Student: How does the starting nanobody sit on its target, a general stress protein from Bacillales?

Target: MKEIKSIEDWESVVEQSNEESVFLLKHSSTCPVSAAGYHAFEKFETDIPKYYLVVQASRPLSNEVASDLGIRHESPQLFLLKDGKAVWNASHYSISNSKIKLAVEANG

Starting design: QLQLVESGGGLVQAGGSMRLSCAASGTIRRMRMGWHRQAPGKQRELVAKILFTYTRYDDSVKGRFTISRDNTKNTVYLQMNSLKVEDTAVYYCAAWFLRDPGPEYWGQGTQVTVSS

In silico complex, binder last:
């Protein structure tokens, strides 16, 4: 998984999503639920590129992501991005191997 | 409330070139921008769109038209080369947020007429 920290990193991720699906995780460094979601996502085997941001380290980026996608901020929060849009998202305990697998199968 | 104003249209000979500009009343940095056109008796159709540096074109204009943007001037351009009579239309600038399915803000349009 690759950390993004800047608005420019996020812009590159959005542009990439026009060519292939990508994952983005909003991770909270101080939250056990986020740690569980991070580990479940990290272990999920896929060819889909995986990105994450640390909310406490990159608050302006986290806010821009919510604004750009039109999806209320939560942490942890996992997005599947395609064509510059979140085609699926999950938060908290919904970030699980089985739900991620279903999202990939449904949205590709 | 974002306002869009197109300029640069007019009469041009087939094979010629023309550049359209679209000035926005506010920042367009975070928005998709596009050019659409409507020929007489036809539906408005997307010609080109841009998001950040990513561009897409209708097949009928690929290789002839280039969309670009200048975020410091809040302006989008459409460079049209090798113009054909079939390119005759009213050209509209459009803008929408990433989360929107399609254009939310429209300009008033600028007429492009290509004569043989």
């Amino acid at each position: 998984m690759k950390e993004i920290k800047s608005i420019e990193d996020w812009e590159s991720v959005v542009e990439q999503s026009n060519e292939e699906s990508v994952f983005l995780l909003k991770h909270s460094s101080t939250c056990p639920v986020s740690a569980a979601g991070y580990h479940a996502f990290e272990k999920f085997e896929t060819d889909i590129p995986k990105y994450y941001l640390v909310v406490q380290a990159s608050r302006p980026l986290s806010n821009e992501v919510a604004s750009d996608l039109g999806i209320r901020h939560e942490s942890p929060q996992l997005f599947l991005l395609k064509d510059g849009k979140a085609v699926w998202n999950a938060s908290h305990y919904s970030i699980s191997n089985s739900k991620i697998k279903l999202a990939v199968e449904a949205n590709g | 409330q974002l306002q869009l104003v197109e300029s640069g249209g007019g009469l041009v000979q087939a094979g010629g070139s023309m550049r359209l500009s679209c000035a926005a009343s506010g920042t367009i940095r975070r928005m998709r921008m596009g050019w659409h056109r409507q020929a007489p008796g036809k539906q408005r159709e997307l010609v080109a769109k841009i998001l950040f540096t990513y561009t897409r074109y209708d097949d009928s204009v690929k290789g002839r038209f280039t969309i670009s943007r200048d975020n410091t001037k809040n302006t989008v351009y459409l460079q049209m080369n090798s113009l054909k009579v079939e390119d005759t239309a009213v050209y509209y600038c459009a803008a929408w947020f990433l989360r929107d399915p399609g254009p939310e803000y429209w300009g008033q349009g600028t007429q492009v007429t290509v004569s043989s």

Tutor: It covers an acidic, largely helical patch, drawn from target residues 7–19, 64–70 and 83–85. The binder contributes Arg29, Arg30 and Arg32 from CDR1, Phe52, Thr53 and Tyr54 from CDR2, and Leu98 and Arg99 from CDR3. Numbering is sequential along each chain. All structures and outcomes here are computed, not measured.

Student: Binder Arg30 forms salt bridges with target Glu11, Glu64 and Asp68, Phe52 rests against Glu11, Val14 and Glu15, and Asp100 grazes Lys85. Could tyrosine in place of all three boost predicted affinity?

Tutor: No, predicted binding falls sharply, and no reliable pose emerges. Losing a positive charge among three acids probably contributes.

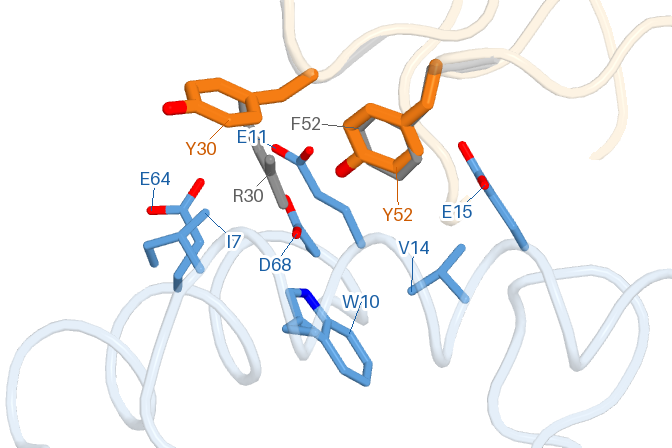
Tyrosines in place of Arg30 and Phe52, overlaid on the earlier pose, with old side chains gray, new ones orange and target residues, including Glu11 and Glu64, blue. Throughout, dashed lines are the polar contacts of just the one model drawn; the text follows the consensus of the predictions, so the two can differ.

Student: Is the target expected to be bound less tightly with lysine in place of Arg30, among those acids?

Tutor: Yes, predicted binding weakens, and the pose is uncertain. Charge alone seems insufficient: arginine's broad guanidinium can span more partners.

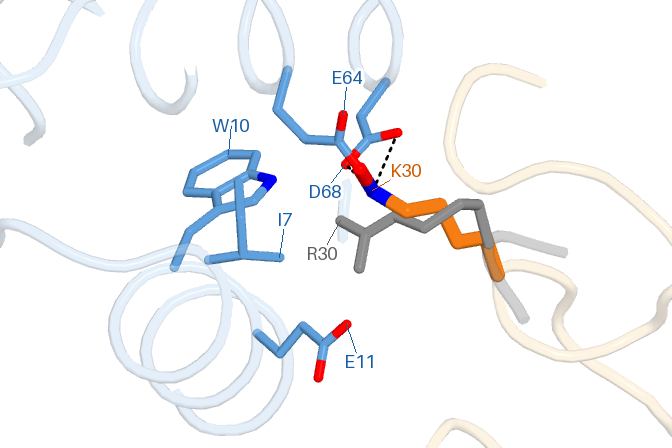
Lysine in place of Arg30, beside target Glu11, Glu64 and Asp68.

Student: Binder Arg32 hydrogen-bonds to the backbone of target Asp83. Does tyrosine in its place cost anything?

Tutor: No, it gains predicted binding and becomes the current lead. Tyr32 keeps that bond and adds one to target Asn18, a plausible reason.

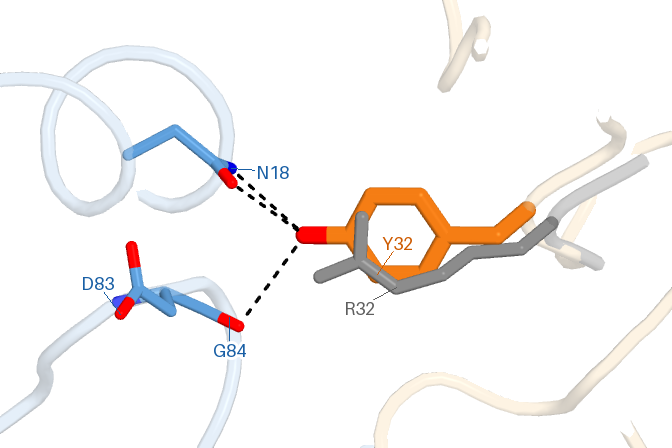
Tyrosine in place of Arg32, beside target Asn18 and Asp83.

Student: Binder Arg29 pairs with target Glu11, which Arg30 and Phe52 also touch. Is binding predicted to strengthen with lysine in place of Arg29 and Phe52, and histidine in place of Arg30?

Tutor: No, it appears far weaker, with no dependable pose. Mostly uncharged histidine and the lost phenyl ring could both contribute.

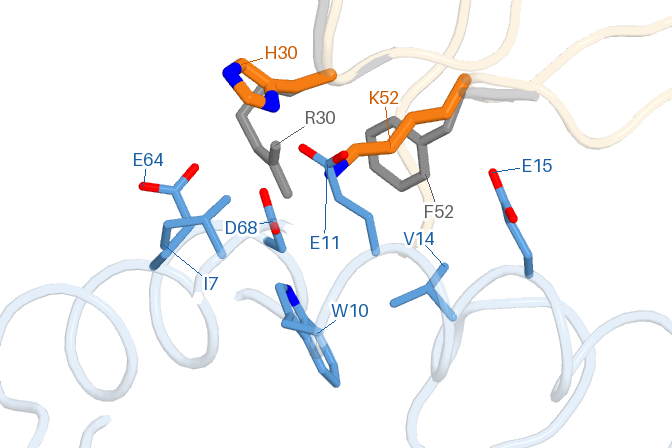
Histidine in place of Arg30 and lysine in place of Phe52, overlaid on the earlier pose near target Glu11.

Student: Binder Arg99 bonds to target Ser67's backbone and lies against Leu69 and Gly70. Could glutamate in its place boost modelled binding?

Tutor: No, a large loss is predicted. The pose is unresolved, but nearby target Asp68 may repel the new acid.

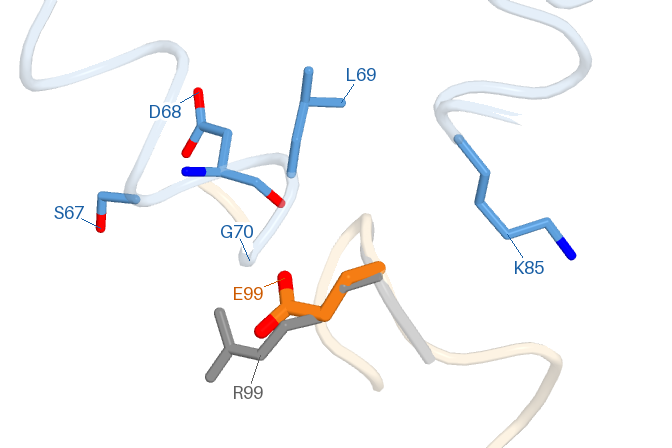
Glutamate in place of Arg99, overlaid on the earlier pose near target Ser67 and Asp68.

Student: Is binding expected to loosen with lysine in place of Arg30, valine in place of Tyr32 and serine in place of Arg99? Those hold the target's three acids, Asn18 and Asp83, and Ser67, respectively.

Tutor: Yes, greatly, by prediction. Lys30 reaches Glu64 and Asp68 but misses Glu11, Val32 has no stable partner, and Ser99 only skims the surface. Any of these losses could matter.

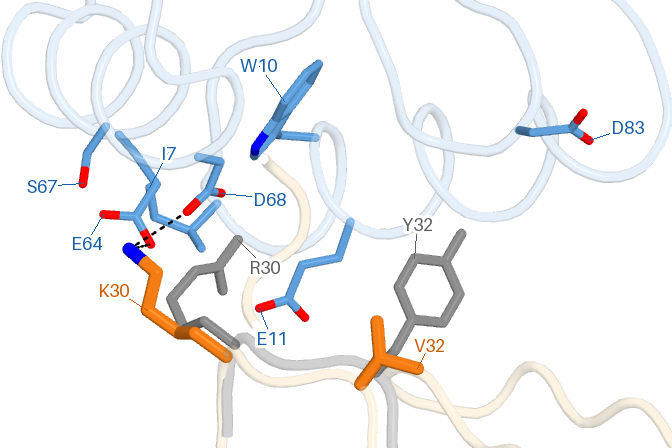
Lysine in place of Arg30 and valine in place of Tyr32, with target Glu64, Asp68 and Asp83.

Student: Binder Tyr54 lies against target Glu15, Asn18 and Glu19. Does leucine in its place cost anything, alongside phenylalanine in place of Tyr32 and methionine in place of Phe52?

Tutor: Yes, much predicted binding is lost. Met52 keeps its predecessor's partners, but Leu54 misses Glu19, and Phe32, lacking a hydroxyl, loses the bonds to Asn18 and Asp83. Both losses may count.

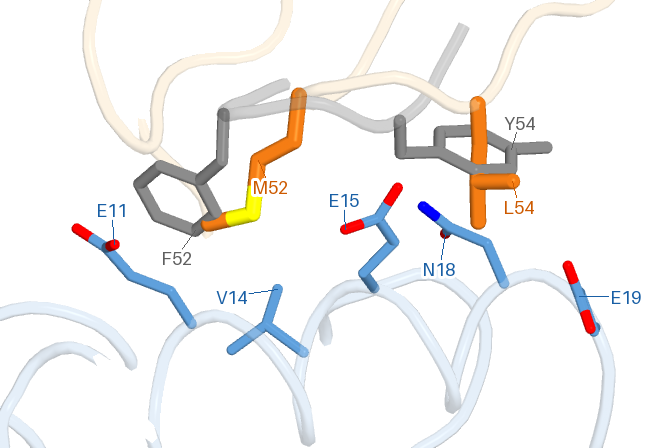
Methionine in place of Phe52 and leucine in place of Tyr54, with target Val14, Glu15 and Asn18.

Student: Is binding predicted to strengthen with glycine in place of Tyr54, removing the ring from that helix?

Tutor: No, it appears far weaker. Gly54's backbone bonds to target Glu15, apparently a poor exchange for the ring's packing.

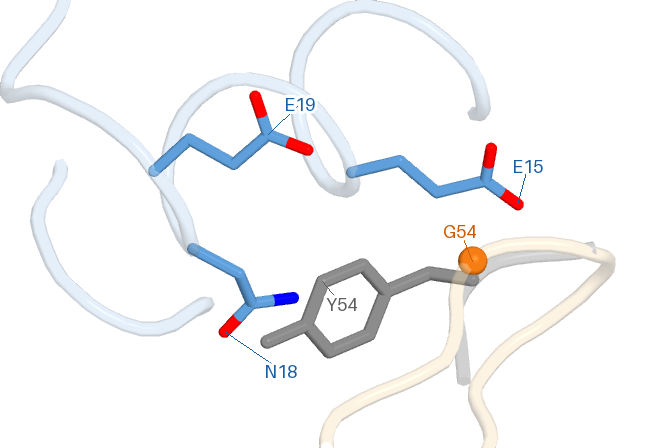
Glycine in place of Tyr54, beside target Glu15, Asn18 and Glu19.

Student: Could that substitution boost predicted binding alongside tryptophan in place of Asp100, which grazes target Lys85?

Tutor: No, modelled binding again falls far below the current lead's. Trp100 also just brushes Lys85, seemingly offering nothing to replace Tyr54's packing.

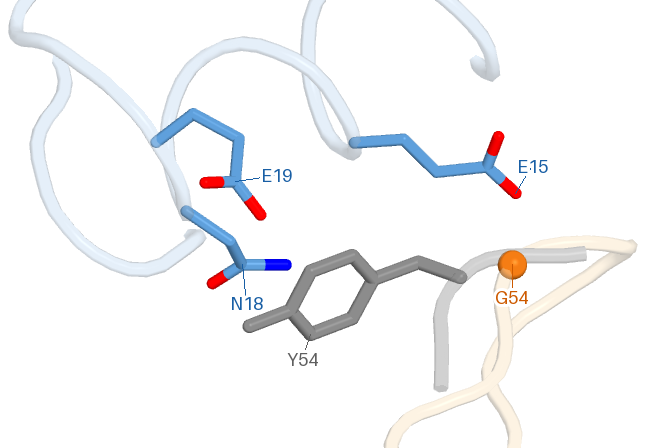
Glycine in place of Tyr54 in this variant, beside target Glu15, Asn18 and Glu19.

Student: Is the target expected to be held less tightly with only leucine in place of Tyr54, on that same helix?

Tutor: Yes, less tightly, the prediction says. Leu54 still covers target Glu15 and Asn18 but not Glu19. That partial packing may explain a milder loss than glycine's.

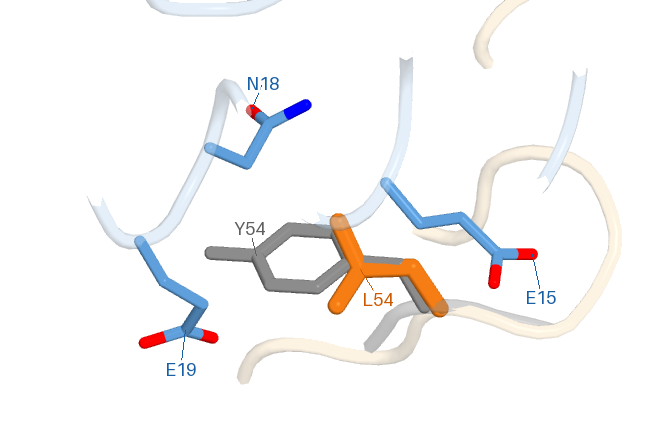
Leucine in place of Tyr54, beside target Glu15, Asn18 and Glu19.

Student: Tyr54 touches two target glutamates. Does lysine in its place cost anything?

Tutor: Yes, predicted binding drops steeply, leaving no trustworthy pose. Complementary charge apparently cannot replace a broad ring here.

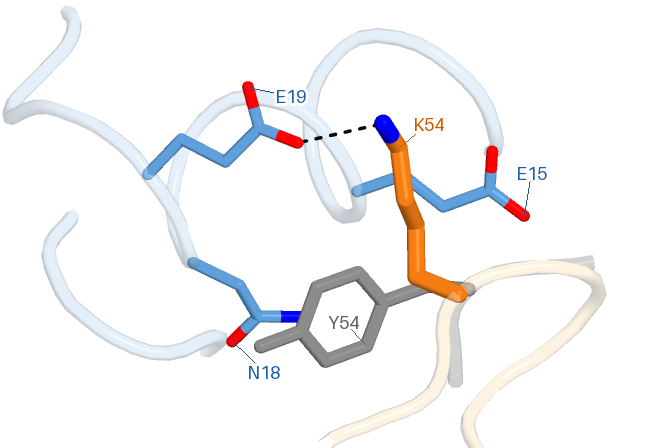
Lysine in place of Tyr54, beside target Glu15 and Glu19.

Student: Binder Leu51 brushes target Val14, Glu15 and Asn18. Is binding predicted to strengthen with asparagine in its place and serine in place of Tyr54?

Tutor: No, it appears much weaker. Ser54 bonds to Glu15 and Asn51 makes only glancing contact, while binder Tyr32 loses its hydrogen bonds. The damage may therefore extend beyond the missing ring.

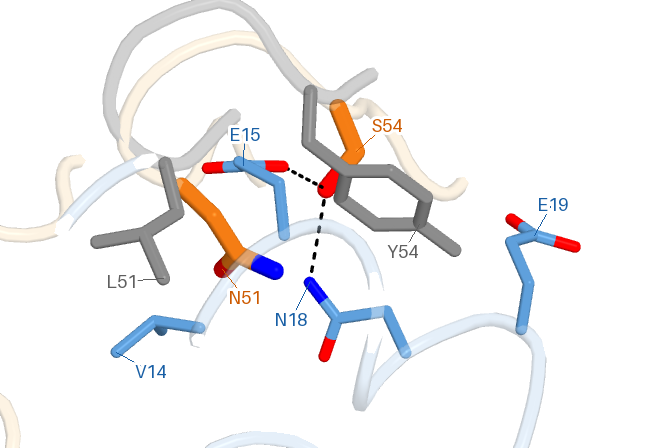
Serine in place of Tyr54 and asparagine in place of Leu51, near target Glu15 and Asn18.

Student: Binder Met33 has no stable target contact, Thr53 bonds to target Glu15, and Pro101 grazes Lys85. Could isoleucine in place of Met33, serine in place of Thr53 and aspartate in place of Pro101 boost computed affinity?

Tutor: Yes, predicted binding improves, and all three enter the current lead. Asp101 forms a salt bridge with Lys85, Ser53 keeps only the backbone bond to Glu15, and Ile33 stays uninvolved. Binder Arg29 releases Glu11. The new bridge may help, but this round cannot isolate it.

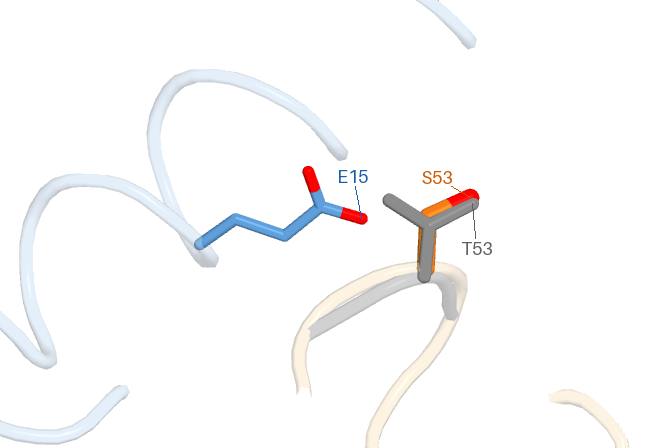
Serine in place of Thr53, beside target Glu15.

Student: Is this lead predicted to bind less tightly with lysine in place of Arg30, valine in place of Tyr32 and serine in place of Arg99? Their target partners still include the three acids, Asn18 and Ser67.

Tutor: Yes, far less tightly by prediction, now without a credible pose. The latest gains apparently cannot cover for those side chains.

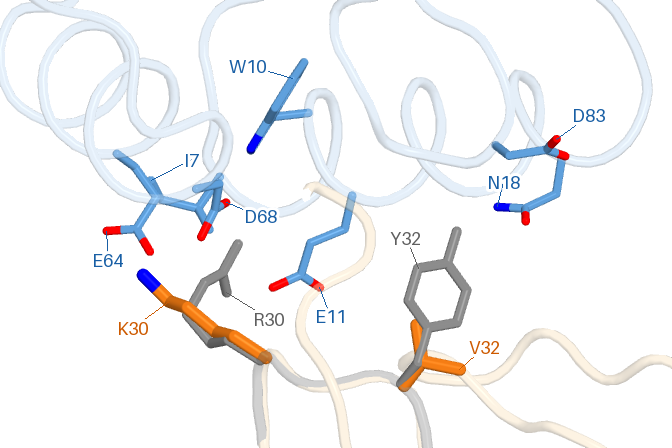
Lysine in place of Arg30 and valine in place of Tyr32, overlaid on the earlier pose near target Glu64 and Asn18.

Student: Binder Phe52 still covers target Glu11, Val14 and Glu15, and Ser53 bonds to Glu15. Does tyrosine in place of Phe52, with methionine in place of Ser53, cost anything?

Tutor: Yes, a large loss is computed, and the pose is unclear. The added hydroxyl or the longer methionine might crowd the helix.

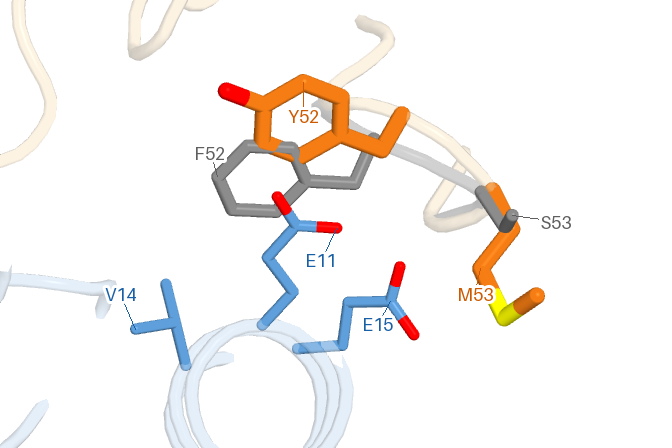
Methionine in place of Ser53 and tyrosine in place of Phe52, overlaid on the earlier pose near target Val14 and Glu15.

Student: Binder Arg56, in CDR2, has no lasting target contact. Is binding predicted to strengthen with lysine in place of both Arg56 and the acid-bridging Arg30, plus serine in place of Arg99, target Ser67's partner?

Tutor: No, it appears far weaker. Lys56 stays unengaged, so the likelier causes are Lys30 missing Glu11 and Ser99 missing Ser67.

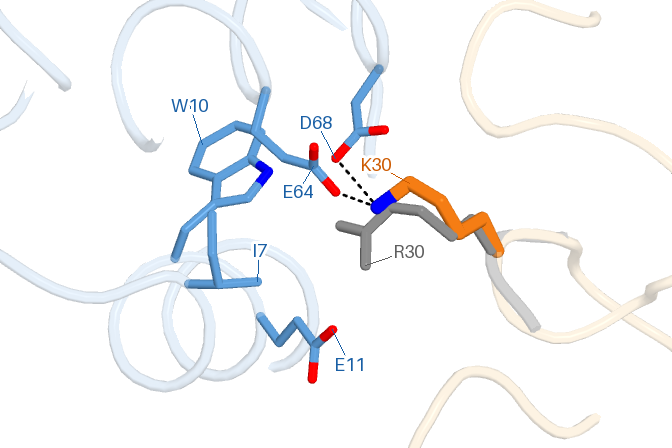
Lysine in place of Arg30, near target Glu11, Glu64 and Asp68.

Student: Could lysine in place of the unengaged Arg56 boost modelled binding alongside isoleucine in place of Leu51, which skims target Val14, Glu15 and Asn18?

Tutor: Yes, predicted binding improves, and both join the current lead. Their own contacts are faint and don't explain it. Binder Tyr32 gains packing on target Asp83 and a bond to Gly84's backbone, and binder Leu98 reaches Gly84, suggesting an indirect improvement in fit.

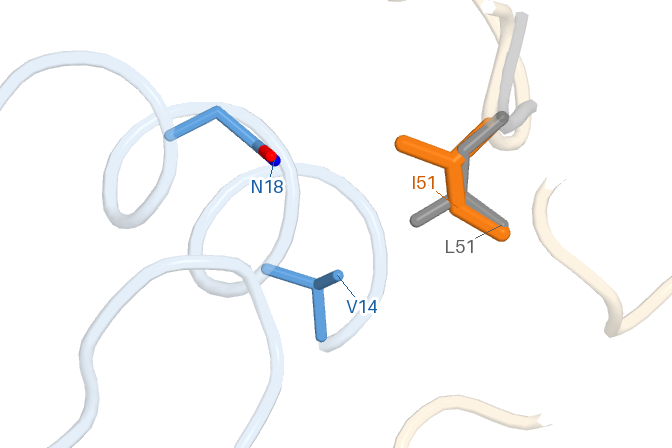
Isoleucine in place of Leu51, beside target Val14 and Asn18.

Student: Binder Phe52 and Tyr54 line the target helix from Glu11 to Glu19, with Tyr54 now hydrogen-bonded to Glu19. Is binding expected to loosen with arginine in place of Phe52 and lysine in place of Tyr54?

Tutor: Yes, a steep loss is predicted, with no convincing pose. Despite its acidity, this helix seems to favor aromatic packing.

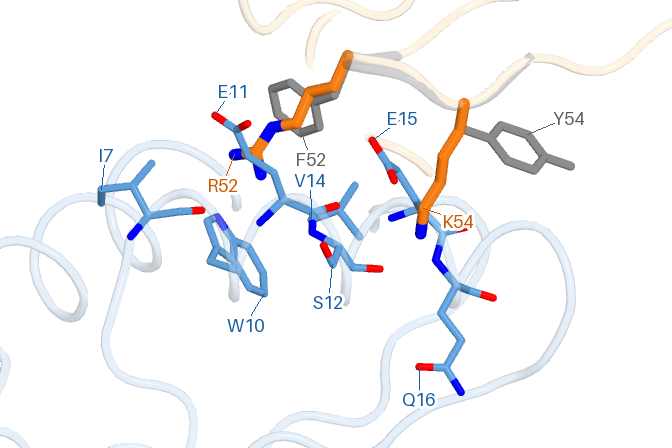
Arginine in place of Phe52 and lysine in place of Tyr54, overlaid on the earlier pose near target Glu11, Val14 and Glu15.

Student: Which design ranks best overall?

Tutor: The current lead, carrying Tyr32, Ile33, Ile51, Ser53, Lys56 and Asp101, is predicted to bind far better than the start, and its modelled interface is confident.

Final design: QLQLVESGGGLVQAGGSMRLSCAASGTIRRMYIGWHRQAPGKQRELVAKIIFSYTKYDDSVKGRFTISRDNTKNTVYLQMNSLKVEDTAVYYCAAWFLRDDGPEYWGQGTQVTVSS

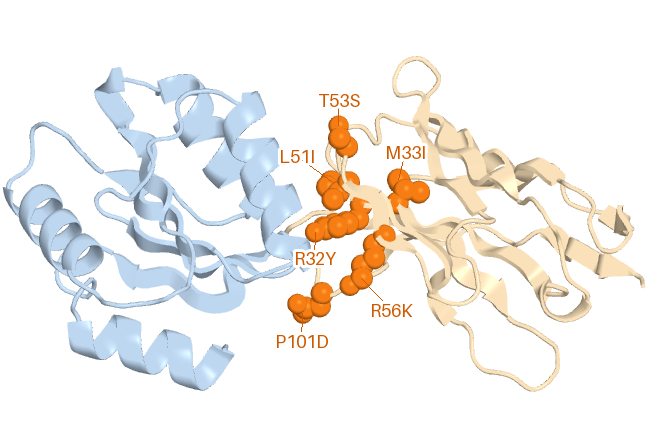
The final complex, with the target pale blue, the binder pale orange and side chains differing from the start as orange spheres.

Student: What does this target want from a binder?

Tutor: The predictions favor arginine at binder position 30, spanning target Glu11, Glu64 and Asp68, and tyrosine at 32, linking Asn18 to the Asp83–Gly84 backbone. Along the target's Glu11–Glu19 helix, they favor phenylalanine at 52 and tyrosine at 54 with a small residue between, though only 54 is varied alone. In CDR3, the preferred design sets Leu98 against target Val14, Arg99 against Ser67's backbone and Asp101 against Lys85.

They argue against lysine at 30, glutamate at 99, and trading the CDR2 rings for small or positively charged side chains. On this acidic surface, charge seems to help only where the side chain's shape also fits.